# Side-chain swaps in a minibinder against a Nudix hydrolase domain-containing protein

The target was a Nudix hydrolase domain-containing protein from Streptomycetaceae.

Target sequence: MTTSNTTQDFATYIAGLPRVLAGAAALFRDAEGRVLLVEPNYREGWALPGGTVESDDGESPRQGARRETAEEIGLDIELGRLLAVDWVTGPGRPPLVAYLYDGGVLGEDDLAAIRLQEEELLSWRLASHEELAELLRGSLGRRVVAALEVLAEGSGTVELENGYRVG

Starting binder: MNEAEMRRFMASLGLSEADIEALLTSDDPMLKKEFREIIAEAAPTAGRLSAEERAAYRRRFRRLLRIFGPGGANFEALFHE

Modelled complex:
Amino acid sequence: MTTSNTTQDFATYIAGLPRVLAGAAALFRDAEGRVLLVEPNYREGWALPGGTVESDDGESPRQGARRETAEEIGLDIELGRLLAVDWVTGPGRPPLVAYLYDGGVLGEDDLAAIRLQEEELLSWRLASHEELAELLRGSLGRRVVAALEVLAEGSGTVELENGYRVG
Amino acid sequence: MNEAEMRRFMASLGLSEADIEALLTSDDPMLKKEFREIIAEAAPTAGRLSAEERAAYRRRFRRLLRIFGPGGANFEALFHE
């Protein structure tokens, strides 16, 4: 057989490839090192400002984290370096790549300017490192702790699987 | 905005035909409520949206589907696990 496939066959091929979810978030702290958390209204518990990367629109993870920050807390902040990449898996769920960027230290003027996206968020708070273990669950909690260690040590981006270091 | 108008609006945002059908035919009461609220918000200015405003509405509709996905799946919450 000598005929080649058309553009329609290429699109079918692409649609059948394995897919992963991509998420991106930013780690903001205050002057005391407390971490900024938000409380989503669509699931129980606390999270970082962040969300799904809109890759169908050509958005990168860094762009997604900045957009989510602007949408969720009303601050359009240029993000720092990538702190962690986390490959998150589990039974009955699709794989997720979570990107966590340095949001930097928010001053009092920044904190006073926070405006929550009320359609999707209930509240925000600053959490001490001791509180993080109780407020953040699973891979997210371990990812945040690892990212804080990267900042404290000045080390390179950490590679995680389900919040555990693998490199 | 009637159904035909809603379909045209969502298509103009760049939503896929599959996503449009999912939004219009969902039995999930929370998705239905949130969907109607977004449509009501958009209706006065639907023909005058900037490219940025269109992208924002597209993201909001896609997010509804990620939260209220088929079989009760909440894909948006998975990011926080």

All structures were computed, and every effect on binding is a prediction drawn from them rather than a measurement.

## 1. N74T

For binding to the target, N74T was predicted to be harmful. In the starting design, the binder's loop residue Asn74 hydrogen-bonded to the backbone of target Tyr42. The variant could not be placed reliably, but the shorter threonine may have been unable to reach that backbone. The starting design remained the current lead.

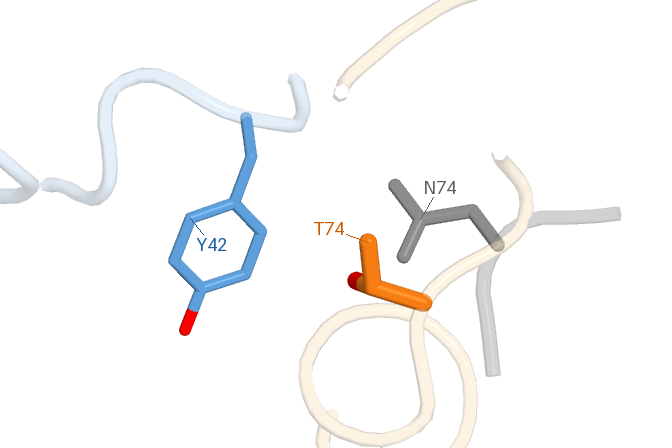
N74T near target Tyr42, with the old side chain in gray, the new one in orange and the target in blue. Only one of the repeated predictions is pictured each time, with dashes for its possible hydrogen bonds; some don't hold up in repeat predictions, and the text doesn't count them.

## 2. L78I

The prediction for L78I was reduced binding. Leu78, in binder helix 5, lay against target Arg93 and Pro94, and its backbone hydrogen-bonded to Arg93. No dependable complex emerged with isoleucine. It is just as hydrophobic but branches closer to the backbone, suggesting that shape mattered here.

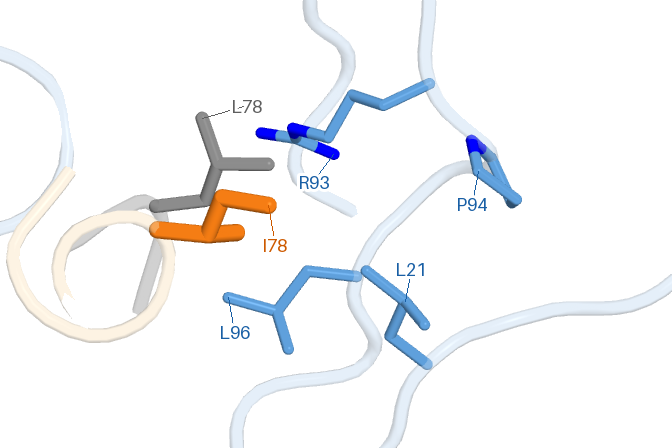
L78I with target Leu21, Arg93, Pro94 and Leu96.

## 3. L78E

L78E gave what was expected to be a far poorer binder than the current lead. Its position on the target was uncertain. Although target Arg93 offered a possible charge partner, a carboxylate was probably a poor substitute for leucine's nonpolar contact with target Pro94.

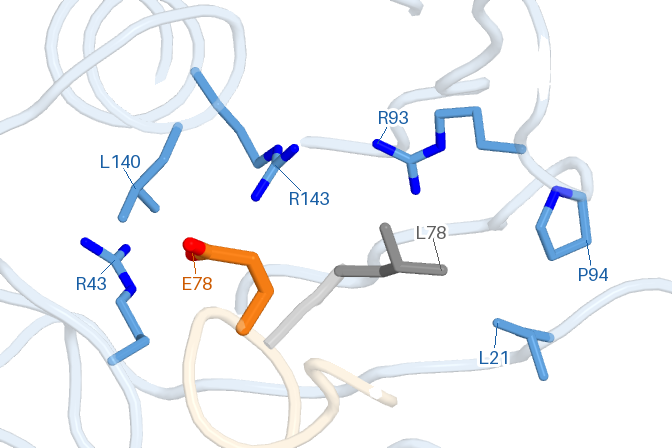
L78E overlaid on the earlier design's pose, with target Leu21, Arg43, Arg93, Pro94 and Arg143.

## 4. R63L

Modelled with the target, the R63L variant appeared to be a weaker binder. Arg63, in binder helix 4, formed salt bridges with target Glu68 and Glu120 and also rested against Glu120. The variant found no convincing arrangement, plausibly because leucine offered these acidic residues no positive charge.

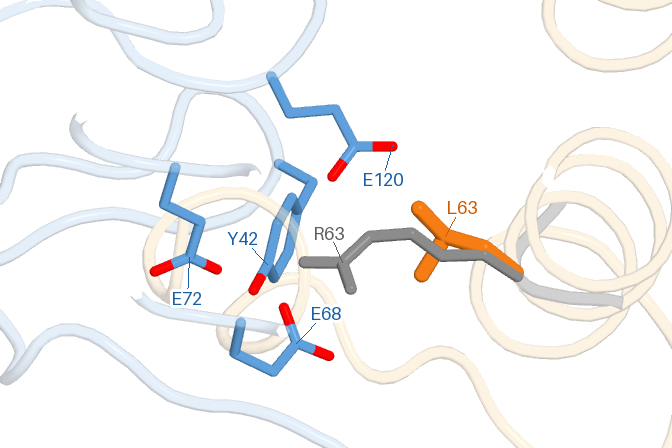
R63L superimposed on the earlier design's pose, with target Tyr42, Glu68, Glu72 and Glu120.

## 5. L78F

The L78F swap was detrimental to predicted binding. The model left open where the ring would sit, but it may have been too bulky or rigid for leucine's place beside target Arg93 and Pro94. Leucine had now outranked both hydrophobic alternatives and a charged one, and it was retained.

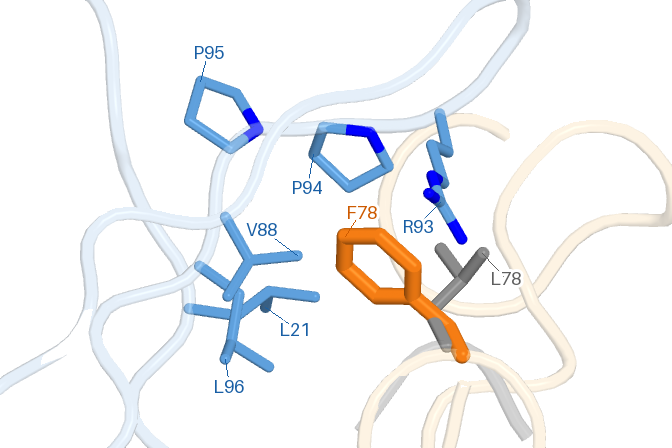
L78F with target Leu21, Val88, Arg93, Pro94 and Leu96.

## 6. F79N

For F79N, the prediction was a sharp fall in binding. Phe79, in binder helix 5, lay across target Gly23, Ala24, Ala25, Gly50, Gly51 and Leu96. Asparagine yielded no trustworthy complex. Its small polar amide was presumably ill suited to covering a surface of glycines and nonpolar side chains.

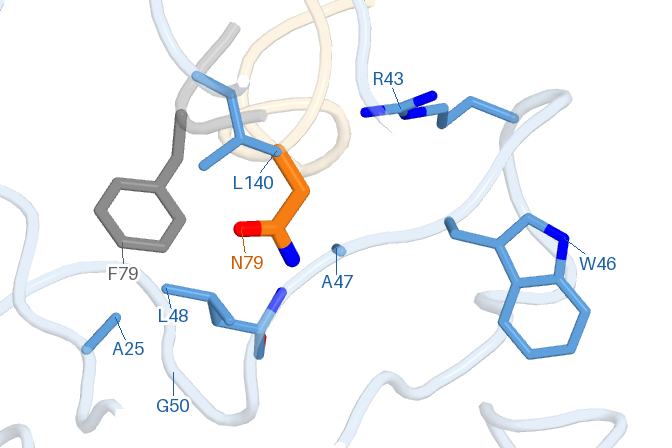
F79N overlaid on the earlier design's pose, with target Ala25, Ala47, Leu48 and Gly50.

## 7. R62N

With R62N, the binder was expected to be poorer than the current lead. Arg62, in binder helix 4, made salt bridges to target Glu54 and Asp57. The new contacts could not be established, but a short, neutral asparagine cannot replace such charge pairs, which probably explained the decline.

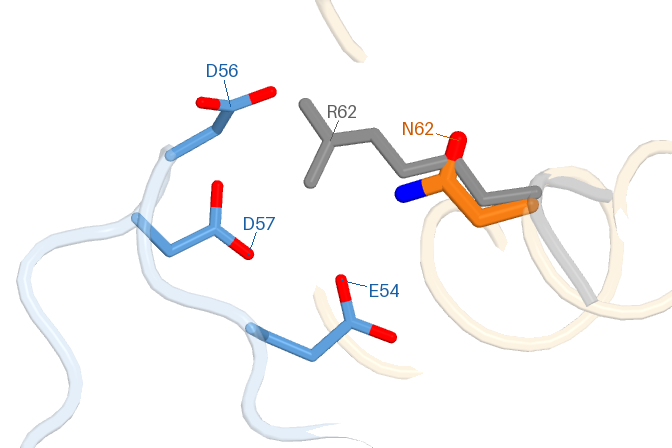
R62N laid onto the earlier design's pose, with target Glu54, Asp56 and Asp57.

## 8. R63G

In the model, R63G appeared to bind much more weakly, and its placement was unreliable. Glycine removed the side chain that had paired with target Glu68 and Glu120. It also tends to destabilize helices, which may be why it cost more than leucine had. The starting design was still the current lead.

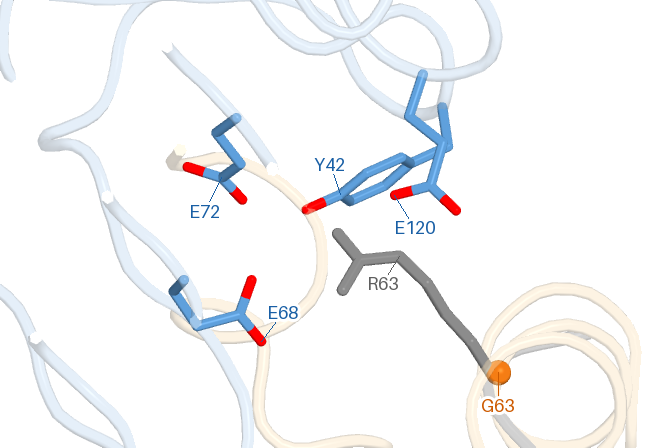
R63G overlaid on the earlier design's pose, with target Tyr42, Glu68, Glu72 and Glu120.

## 9. R63K

For binding to the target, R63K was predicted to be beneficial. Lysine kept the salt bridge and packing with target Glu120 but gave up the bridge to target Glu68. Elsewhere, binder Glu76 no longer sat close to the like charge of Glu68, binder Leu78 gained contact with target Leu21, and binder Glu81 gained a backbone hydrogen bond to target Arg143.

Position 63 thus seemed to need a positive charge, and the slimmer lysine may have let the rest of the interface settle better. This variant became the current lead.

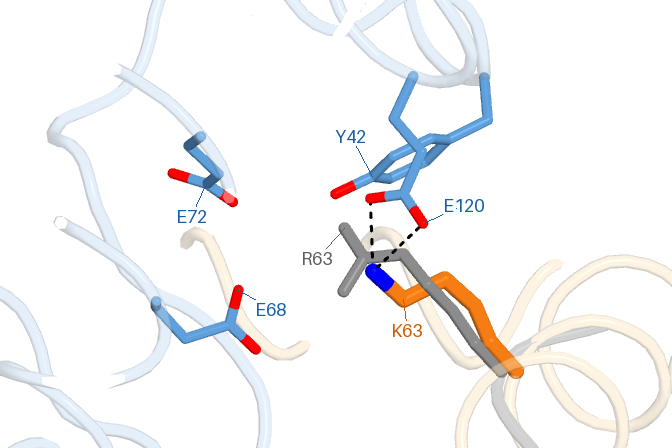
R63K with target Tyr42, Glu68, Glu72 and Glu120.

## 10. R62G

The computed effect of R62G was reduced binding. The salt bridges to target Glu54 and Asp57 vanished, and glycine made no lasting contact in their place. Binder Lys63 gained a bridge to target Glu68, but binder Glu76 lost its hydrogen bond to target Thr52, and binder Leu78 left target Pro94. As with asparagine, the missing charge pairs were the likely cause.

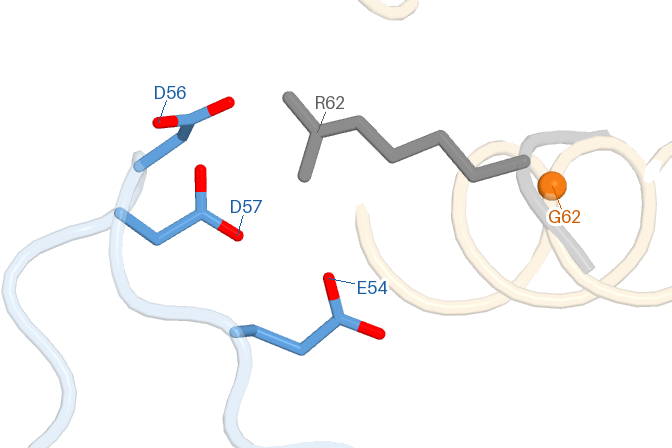
R62G with target Glu54, Asp56 and Asp57.

## 11. E81Q

E81Q was predicted to make a poorer binder than the current lead. At the binder's C terminus, glutamine preserved the backbone hydrogen bond to target Arg143 but lost the salt bridge to target Arg93. Among other shifts, binder Leu78 parted from target Leu21 and Pro94, while binder Lys63 gained bridges to target Glu68 and Glu72. Since glutamine and glutamate are similar in size, the negative charge was probably what mattered.

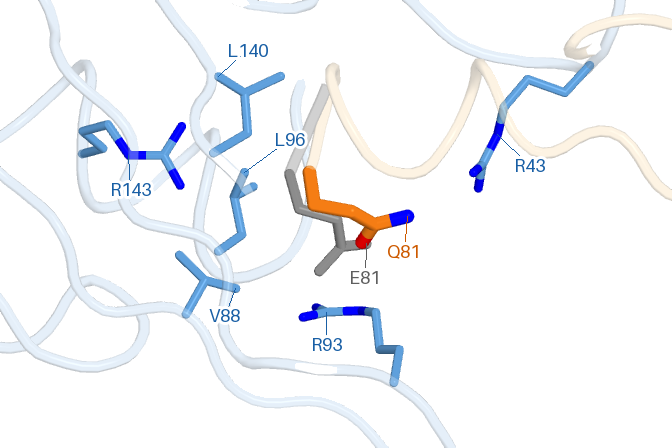
E81Q with target Arg43, Arg93, Leu140 and Arg143.

## 12. K63F

The modelled K63F variant seemed a far weaker binder. An aromatic ring could not reproduce lysine's salt bridge to target Glu120, and no well-defined complex was obtained. Together with leucine and glycine, phenylalanine supported the inference that this acidic region favored a cation. Lys63 stayed.

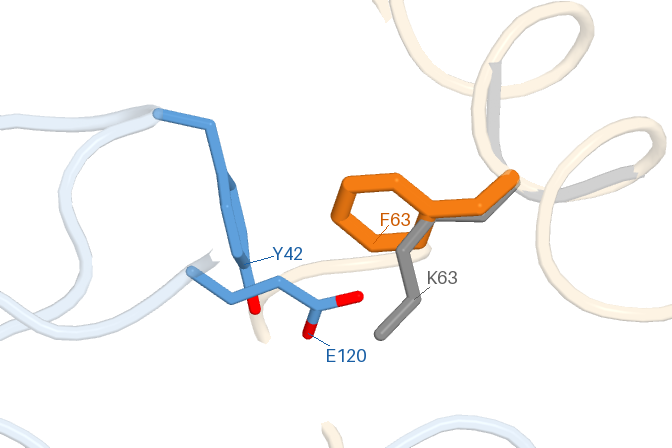
K63F superimposed on the earlier design's pose, with target Tyr42 and Glu120.

## 13. R58Y

R58Y was very harmful to predicted binding. Arg58, in binder helix 4, had formed a salt bridge with target Asp57, which neutral tyrosine could not supply. The variant's binding mode was unresolved, and this lost contact alone did not clearly explain so large a drop.

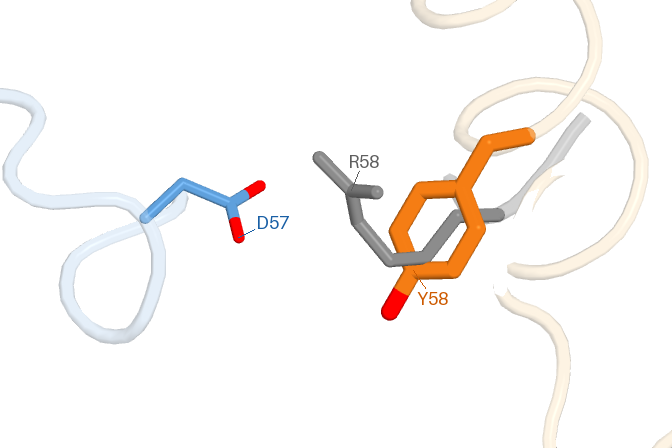
R58Y beside target Asp57.

## 14. F79I

The prediction for F79I was greatly enhanced binding. In the current lead, binder Phe79 touched target Gly23, Gly51 and Leu96. Isoleucine kept both glycine contacts and exchanged Leu96 for target Thr52. The gain came even though binder Glu76 again lay near the like charge of target Glu68.

Glycines leave a strand's backbone exposed, and a compact aliphatic group may have fitted that surface better than a ring, while keeping the hydrophobicity that asparagine lacked. F79I joined R63K in the current lead.

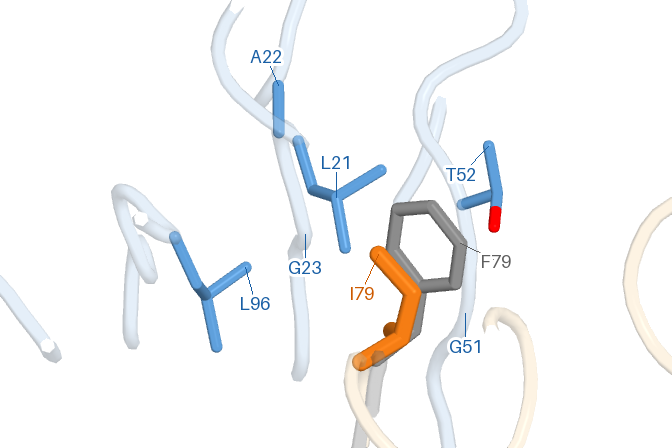
F79I with target Leu21, Gly23, Gly51, Thr52 and Leu96.

## 15. E76L

With E76L, the binder was expected to be far poorer than the current lead. Glu76, in binder helix 5, leaned on target Tyr42 and hydrogen-bonded to target Thr52, while lying close to target Glu68. Leucine removed that possible repulsion but could not make the hydrogen bond, and the variant had no reliable placement. The polar contact apparently outweighed the cost of neighboring like charges, and glutamate was kept.

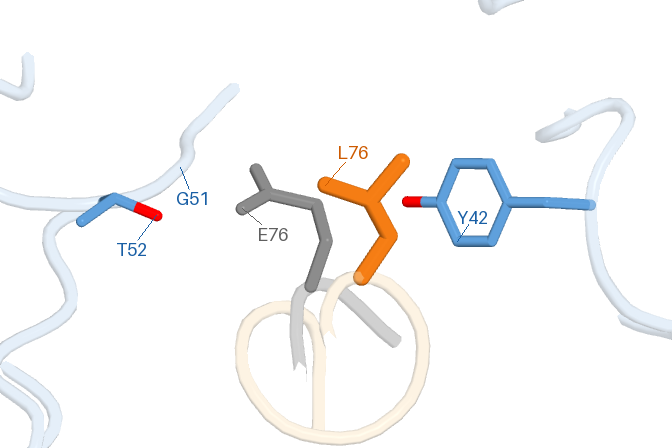
E76L with target Tyr42, Gly51 and Thr52.

## 16. F75I

Modelled in complex with the target, F75I appeared to be a stronger binder. Phe75, in binder helix 5, had rested on target Pro94, whereas isoleucine met target Leu21. The two aliphatic side chains may have fitted together more snugly, though the contacts alone did not settle why the exchange helped. The swap was carried forward.

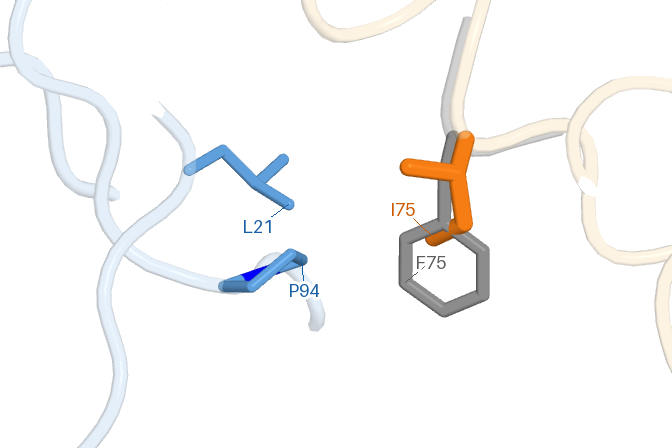
F75I with target Leu21 and Pro94.

## What the target wants from a binder

The best design combined R63K, F79I and F75I. Its predicted binding was far better than that of the start, and its interface was modelled with confidence.

Final binder: MNEAEMRRFMASLGLSEADIEALLTSDDPMLKKEFREIIAEAAPTAGRLSAEERAAYRRRFRKLLRIFGPGGANIEALIHE

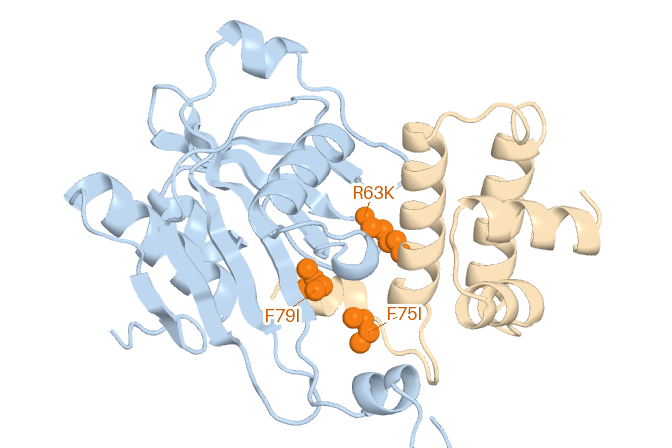
The whole final complex, with the target in pale blue, the binder in pale orange and the side chains that differ from the start as orange spheres.

Along binder helix 4, the predictions favored positive charges facing the target's acidic residues: Arg58 for Asp57, Arg62 for Glu54 and Asp57, and Lys63, in preference to arginine, for Glu120. Binder Arg59 and Arg66 also formed salt bridges but were not varied.

On binder helix 5, they favored aliphatic side chains of particular shapes: Ile75 against target Leu21, Leu78 against target Pro94, and Ile79 against target Leu21, Gly23, Gly51 and Thr52. Around these, they favored keeping binder Asn74 for the backbone of target Tyr42, binder Glu76 for target Thr52, and binder Glu81 for target Arg93.

The predictions argued against uncharged residues at binder positions 58, 62, 63 and 81, polar ones at 78 and 79, and swaps that put the hydrogen bonds at 74 and 76 at risk. They also argued against assuming that a larger hydrophobic group is better, since phenylalanine ranked below a smaller aliphatic side chain at positions 75, 78 and 79.